Point mutations in a nanobody designed against a Marinagarivorans anti anti-sigma factor

The starting design is a 126-residue nanobody (VHH) that lies across helices and adjoining loops of the HptB-dependent secretion and biofilm anti anti-sigma factor from Marinagarivorans. All structures and binding outcomes described here are computed, not measured. Residues are numbered sequentially along each chain, without an antibody numbering scheme.

Target sequence: MIVEERENGKFILVLDDVFDFKRVEEFRACYEGISLEKSKEVSIDFTHTRYMDSSALGMLLNVKNYFKSSSATIKIVSVNEQIRKILTISRFDQRFVIE

Starting design: QVQLQESGGGLVQAGGSLRLSCAASGGTGRIIRMAWFRQAPGKAREFAAGINLEDGTIDYEDSVKGRFTISRDNAKNTMYLQMNSLKPEDTAVYYCAAVAQYFDEETGRYQLDFYWGKGTQVTVSS

A model of the two together, with the target as the first chain:
């Protein structure tokens, strides 16, 4: 997985096809590498992601917690229909901007 | 694969009560989330009430809070929705939904899957 910096404090964290507990340390290293001071928006990009486990739900919440002291907006983007339903039943639409 | 079967729908007068049931069966996965969604005529299907089975947290849509109560019988793998003080605006098809985690032997990984029930009609007359 990779972090891309854009203009105006926008960061994009691009996930791979599987987002599960085996990726916890890699995911944490990615978002902890984002400057809390520079970031205004962090998008977690699910364009390539087809699968996740229950740990993935907690991993997403950890991102929100990491940025809680900053003003950054945390987005979840480009989810497939199946993942969107899993996030909706889990009430992530109340915690994240889901596009 | 998990199968969800709703029951308890019907016709009721405004101010009345109904109790919906959702029985979960089949599949080898562990259910981690269950919820009720509803779809009124001409509207999108929307979340009404849900339970996080990992920590017991319960959540309600604002329009049903205080009138609807979600509960679960672990021994029967059944979720309930007690609907009180029903209004004509509560008229909808009510769907049970679940997320289960299962082990996929082909990939050697745990993964989540989402399931819908077939729905049960609730009609509230004035």
């Amino acid at each position: 997985m990779i972090v891309e910096e854009r203009e105006n404090g926008k960061f994009i964290l691009v996930l791979d096809d599987v987002f599960d507990f085996k990726r916890v340390e890699e995911f944490r290293a990615c978002y902890e590498g984002i400057s809390l001071e520079k970031s205004k928006e962090v998008s977690i990009d699910f364009t390539h992601t087809r699968y996740m486990d229950s740990s993935a739900l907690g991993m997403l919440l950890n991102v929100k917690n990491y940025f809680k002291s900053s003003s950054a907006t945390i987005k979840i983007v480009s989810v497939n229909e199946q993942i969107r339903k899993i996030l909706t039943i889990s009430r992530f639409d109340q915690r994240f901007v889901i596009e | 694969q998990v199968q969800l079967q709703e029951s308890g729908g019907g016709l009721v007068q405004a101010g009345g009560s109904l109790r919906l049931s959702c029985a979960a069966s089949g599949g080898t996965g562990r259910i981690i989330r269950m919820a009720w969604f509803r779809q009124a005529p001409g509207k999108a299907r929307e979340f009404a009430a849900g339970i996080n089975l990992e920590d017991g947290t319960i959540d309600y849509e604002d329009s049903v809070k205080g009138r609807f109560t979600i509960s679960r019988d672990n021994a029967k793998n059944t979720m309930y929705l007690q609907m009180n003080s029903l209004k004509p605006e509560d008229t909808a098809v009510y769907y049970c939904a679940a997320v289960a985690q299962y082990f996929d032997e082909e990939t050697g990984r745990y993964q989540l899957d989402f399931y819908w029930g077939k729905g049960t009609q609730v009609t509230v007359s004035s």

CDR3 supplies much of the interface. Binder L112 rests against target M52, D53, S54, L57 and I86, and its backbone hydrogen bonds to that of M52. Binder R33, A35, F37, V99 and F114 gather around target I89. Binder Q101 and D113 hydrogen bond to target S54 and Q82, respectively, while binder D59 and R109 form salt bridges with target R91 and D20. Each variant adds one mutation to the best design so far, initially the starting design, and is compared with it.

(1) L112V, in CDR3, is predicted to give a much worse binder. The nanobody adopts a different pose, in which valine touches target G58 and retains neither leucine's packing nor its backbone bond to target M52. The shorter, β-branched side chain may be unable to reach target L57 and I86 from the original position.

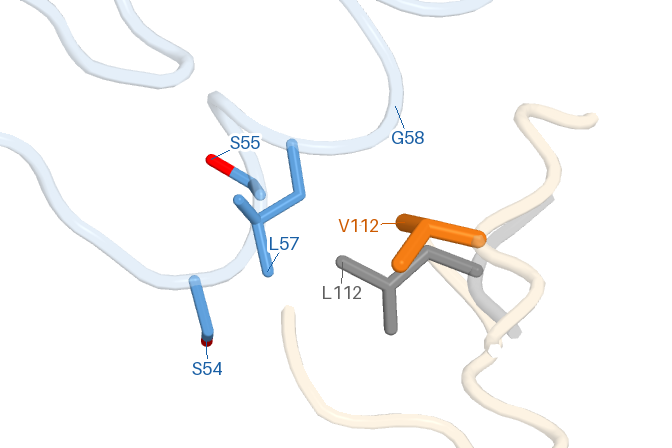
L112V near target S54, S55, L57 and G58, with the old binder overlaid on the new pose; in close-ups the old side chain is gray, the new one orange and target residues blue. The close-ups each come from a single predicted structure, whose polar contacts are dashed; the description keeps to bonds found in a majority of the models.

(2) The V99Y variant performs far worse in the model than the best design so far. This CDR3 valine lies against target I86 and I89, whereas tyrosine meets target S55 and G58 in a changed pose. The ring is probably too large for the space beside the two isoleucines.

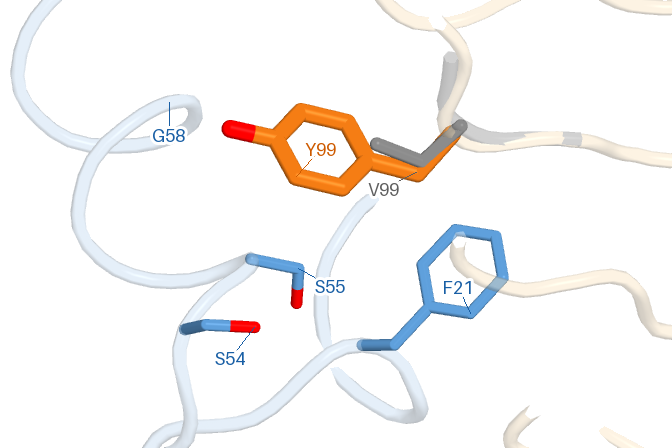
V99Y near target F21, S54, S55 and G58, with the old binder overlaid on the new pose.

(3) Given R109V, the nanobody is expected to bind much less well. This CDR3 arginine touches target V18 and pairs with D20, although it also lies near the positive K22. With valine, no reliable complex emerges, suggesting that arginine's reach and polar tip outweigh any repulsion from target K22.

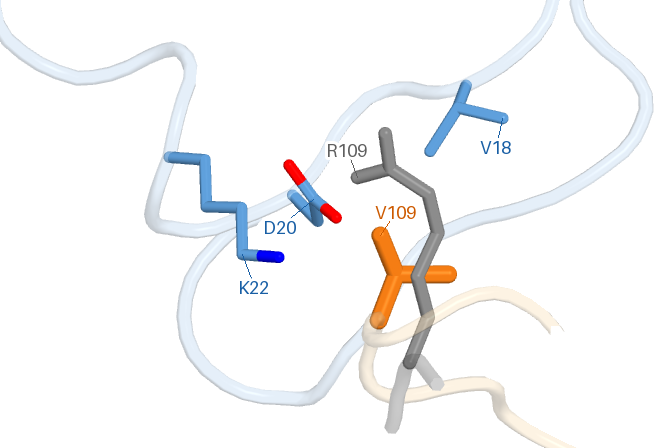
R109V overlaid on the earlier pose, with target V18, D20 and K22.

(4) Relative to the best design so far, L112Y has far weaker predicted binding. The model cannot place the variant with confidence. Leucine's site includes the nonpolar target residues M52, L57 and I86, and may not accommodate a rigid ring tipped with a hydroxyl.

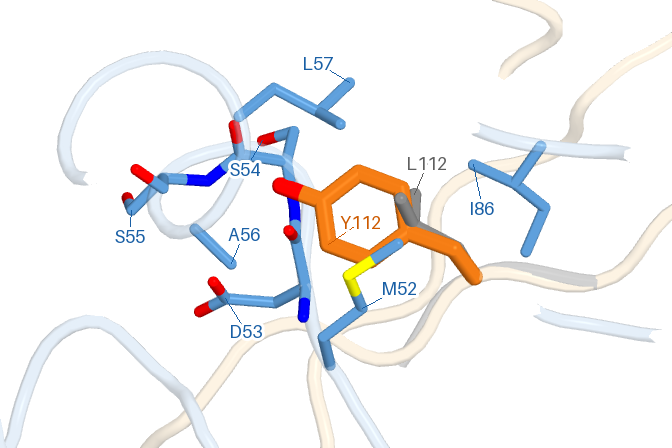
L112Y overlaid on the earlier pose, with target M52 through L57 and I86.

(5) L112A is computed to be a much poorer binder, and its pose is uncertain. Alanine could in principle keep the backbone bond to target M52, but a methyl group probably cannot replace leucine's packing against target L57 and I86.

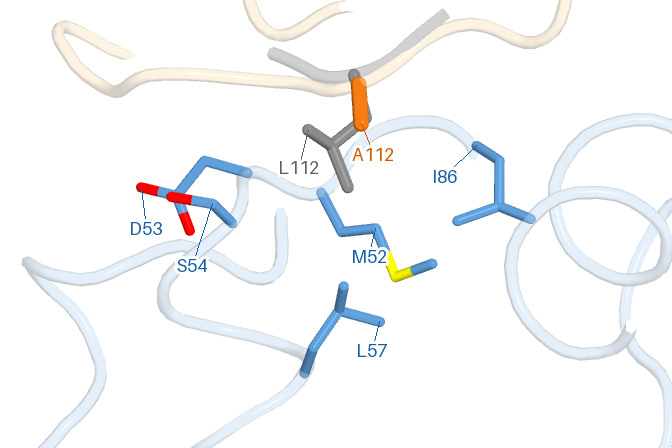
L112A overlaid on the earlier pose, with target M52, D53, S54, L57 and I86.

(6) The L112G variant falls far below the best design so far in predicted binding. No dependable pose is found. Glycine removes the side chain that lay among target M52, L57 and I86, and may also loosen the backbone that pairs with M52.

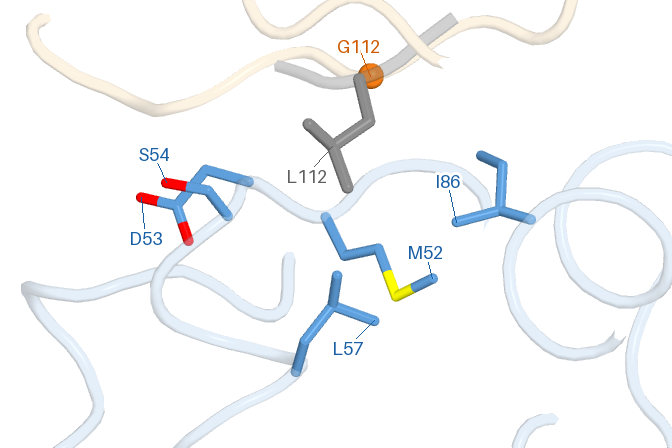
L112G overlaid on the earlier pose, with target M52, D53, S54, L57 and I86.

(7) With A35R in CDR1, binding is expected to weaken greatly. Alanine sits against target I89, while the arginine variant has no well-defined placement. A long, charged side chain would plausibly crowd the nonpolar cluster around that isoleucine and be costly to shield from water.

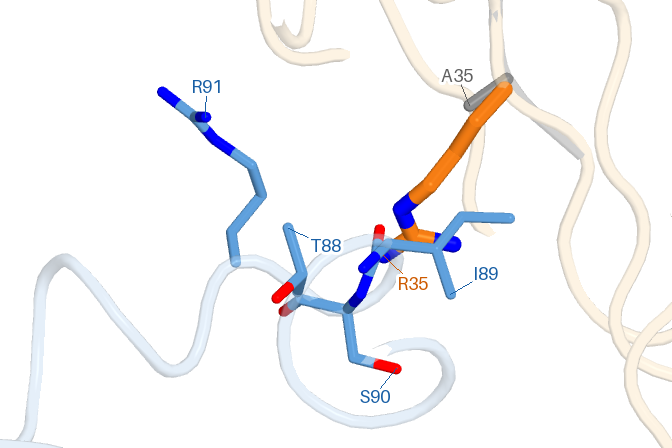
A35R overlaid on the earlier pose, with target T88, I89, S90 and R91.

(8) Compared with the best design so far, L112K is modelled as far weaker, with no trustworthy pose. Lysine offers a hydrocarbon stem, but it lacks leucine's branching and would bring a charge toward target L57 and I86. The neighboring target D53 apparently does not compensate.

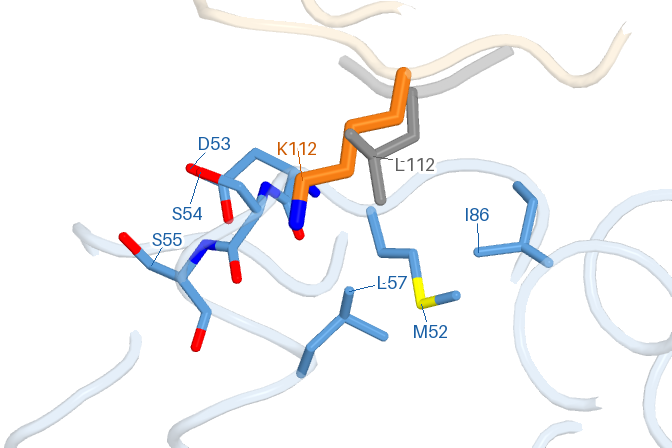
L112K overlaid on the earlier pose, with target M52 through S55, L57 and I86.

(9) R33K, in CDR1, yields a much worse predicted binder. Arginine leans on target I89, and the lysine variant cannot be positioned reliably. Since the charge is conserved, arginine's length or flat guanidinium group may matter, although this contact alone hardly explains so large a loss.

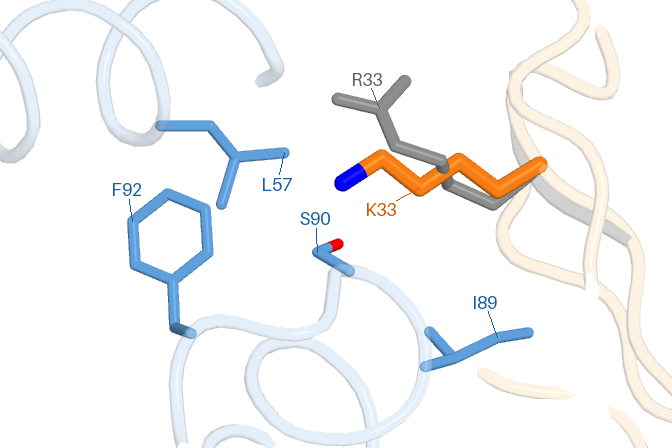
R33K overlaid on the earlier pose, with target L57, I89, S90 and F92.

(10) The V99T variant fares far worse in the prediction than the best design so far, and its placement is unresolved. Threonine has nearly the shape of valine but exchanges a methyl for a hydroxyl. Target I86 and I89 therefore seem to require nonpolar character as well as a suitable size.

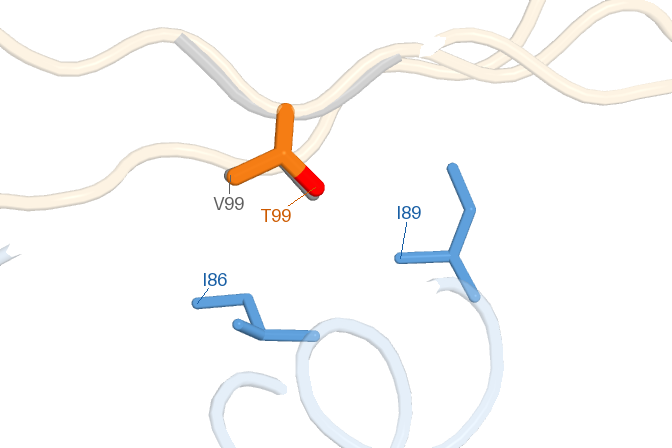
V99T overlaid on the earlier pose, with target I86 and I89.

(11) If the nanobody carries R109E, it is expected to bind far more weakly. The model settles on no convincing complex. Reversing the charge would replace the salt bridge to target D20 with repulsion, and any attraction to target K22 appears insufficient to offset this.

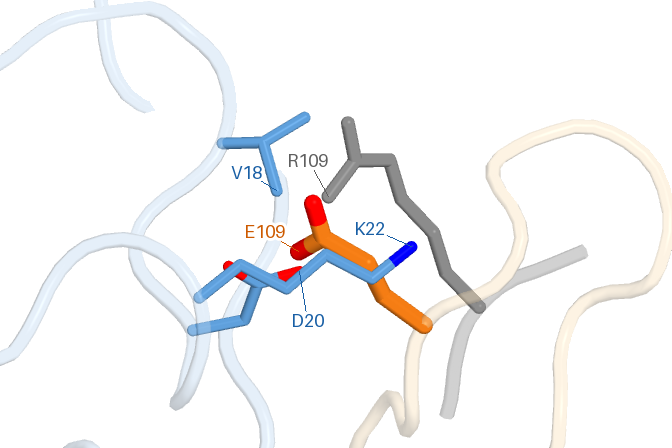
R109E overlaid on the earlier pose, with target V18, D20 and K22.

(12) Against the best design so far, F114W is computed to be much weaker. This CDR3 phenylalanine covers target K85, I86 and I89 along a helix, whereas the tryptophan variant has no reliable pose. Both residues are aromatic, so the larger indole probably fits poorly here.

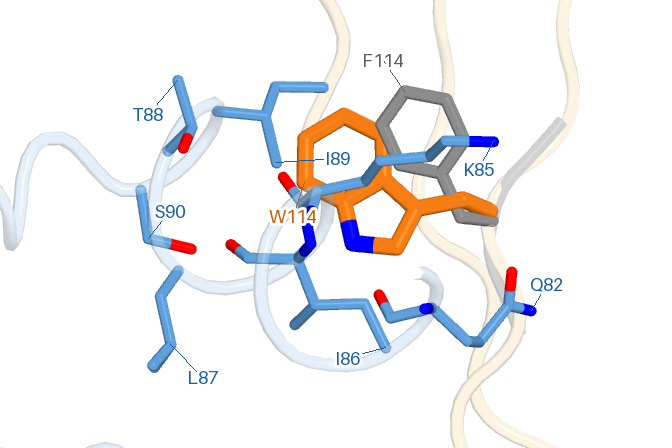
F114W overlaid on the earlier pose, with target Q82 and K85 through S90.

(13) L112T is predicted to make a far worse binder, with an uncertain orientation. Threonine is short and β-branched like valine, and polar besides. It is likely a poor substitute for leucine against target M52, L57 and I86.

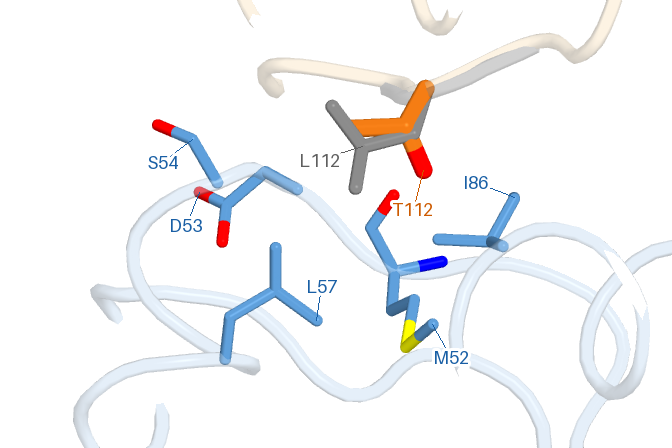
L112T overlaid on the earlier pose, with target M52, D53, S54, L57 and I86.

(14) The I32Y variant performs about on par with the best design so far in the model. At this CDR1 position, tyrosine keeps isoleucine's contact with target S54 and adds a hydrogen bond to it. Elsewhere, binder R33 shifts from target I89 to S90, binder A97 touches I89 while A35 no longer does, and binder F114 reaches target Q82. The gains and losses may cancel, and the mutation is not carried forward.

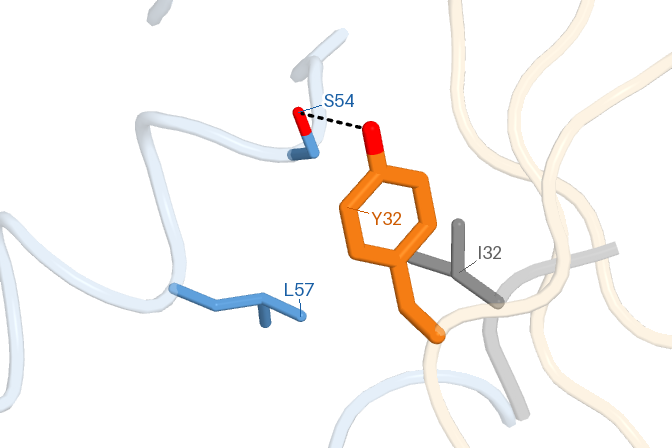
I32Y with target S54 and L57.

(15) Given L112F, the nanobody is expected to bind much worse, and no pose is well supported. Phenylalanine lacks the hydroxyl of tyrosine, so polarity alone cannot account for the losses at this position. The site formed by target M52, L57 and I86 appears to select for leucine's particular length and branching.

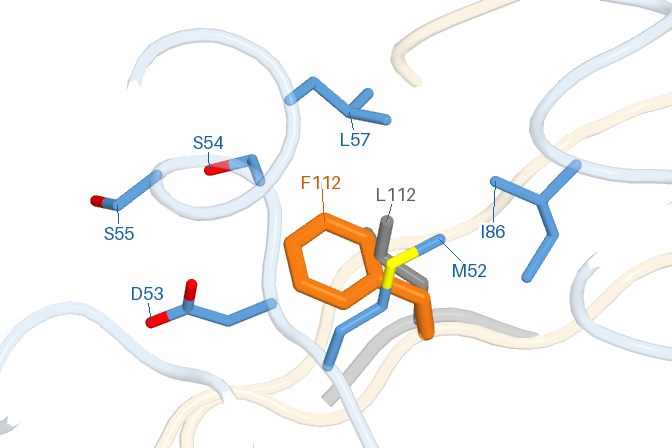
L112F overlaid on the earlier pose, with target M52 through S55, L57 and I86.

(16) Beside the best design so far, R109K shows far weaker predicted binding. Lysine still touches target V18 but makes no salt bridge with D20. Binder D113 also loses its hydrogen bond to target Q82, while binder T107 gains a contact with target Y51. Together with the valine and glutamate results, this suggests that arginine's geometry matters beyond its charge.

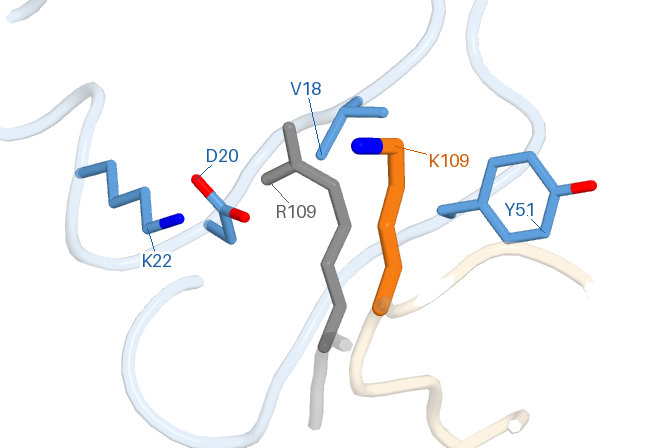
R109K with target V18, D20, K22 and Y51.

(17) Y110R, in CDR3, is predicted to give a better binder. Tyrosine only grazes target D53, and arginine makes similarly marginal contact with target M52 and D53. A positive charge near the aspartate may help, but no salt bridge appears and the contacts do not establish the cause. Y110R is kept, and this variant becomes the best design so far.

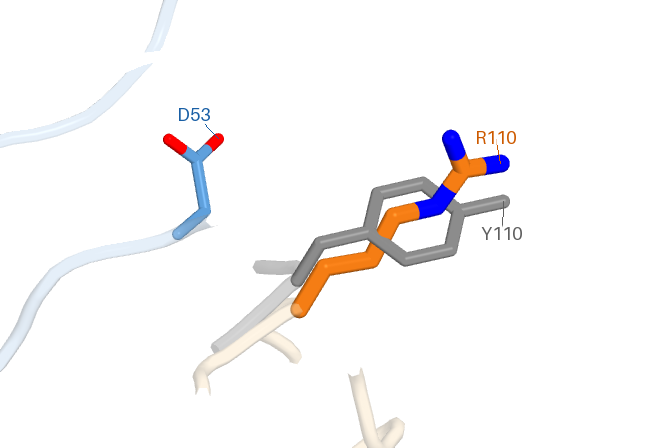
Y110R with target D53.

(18) The V99R variant, built on the Y110R design, performs far worse than that design in the model. It cannot be placed reliably. Arginine would bring both bulk and charge to the spot where valine meets target I86 and I89, consistent with the losses for the larger tyrosine and the more polar threonine.

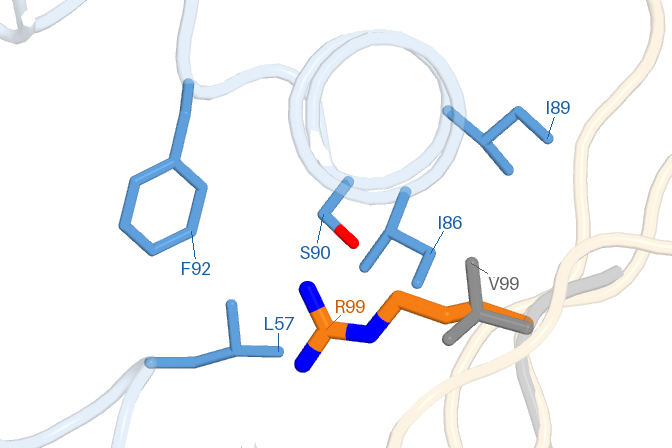
V99R overlaid on the earlier pose, with target L57, I86, I89, S90 and F92.

(19) If the Y110R design is given Q101E in CDR3, it is expected to bind better. Glutamate retains glutamine's hydrogen bonds to the backbone and side chain of target S54 and now also lies snugly against that residue. A carboxylate may accept these bonds more strongly, enough to outweigh the like charge of nearby target D53. The mutation is kept, though its effect without Y110R is untested.

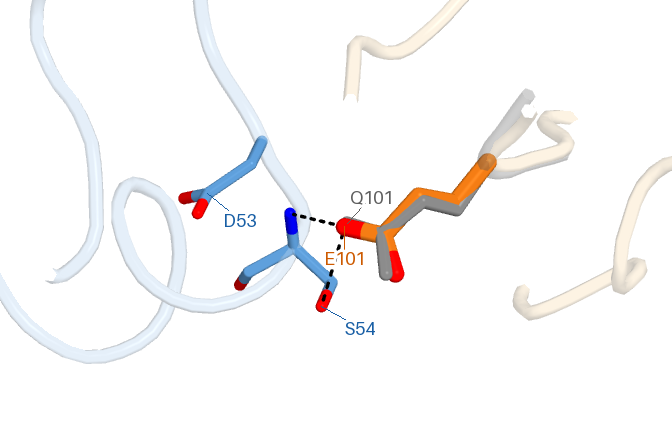
Q101E with target D53 and S54.

The best design overall is Q101E/Y110R, which has a confidently modelled interface and is predicted to bind better than the starting design.

Final design: QVQLQESGGGLVQAGGSLRLSCAASGGTGRIIRMAWFRQAPGKAREFAAGINLEDGTIDYEDSVKGRFTISRDNAKNTMYLQMNSLKPEDTAVYYCAAVAEYFDEETGRRQLDFYWGKGTQVTVSS

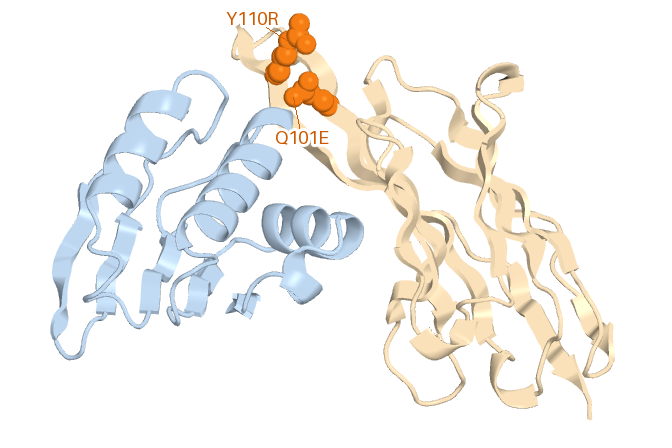
The whole final complex, with the target pale blue, the binder pale orange and the Q101E/Y110R side chains as orange spheres.

For this target, the predictions favor closely fitted nonpolar side chains at the center of the interface. Binder position 112 needs leucine against target M52, L57 and I86, with its backbone paired to M52. Position 99 needs a compact, nonpolar valine against target I86 and I89, and position 114 prefers phenylalanine to tryptophan along the same helix. In the final design, binder F37, A97 and W116 also surround target I89, and binder F47 and D59 hold target R91, although none of these was varied.

Among the polar positions, the predictions favor glutamate at binder 101 as a hydrogen bond acceptor for target S54, and arginine at binder 110 near target D53. They also favor keeping arginine at binder 33 and 109, where even lysine fares badly. In the final complex these two touch target S90 and V18, respectively, and the salt bridge to target D20 is absent, so that bridge may not be the whole reason for preferring R109. The changes to avoid are shrinking, enlarging or adding polarity to binder L112, and introducing bulk, charge or a hydroxyl where the binder meets target I86 and I89.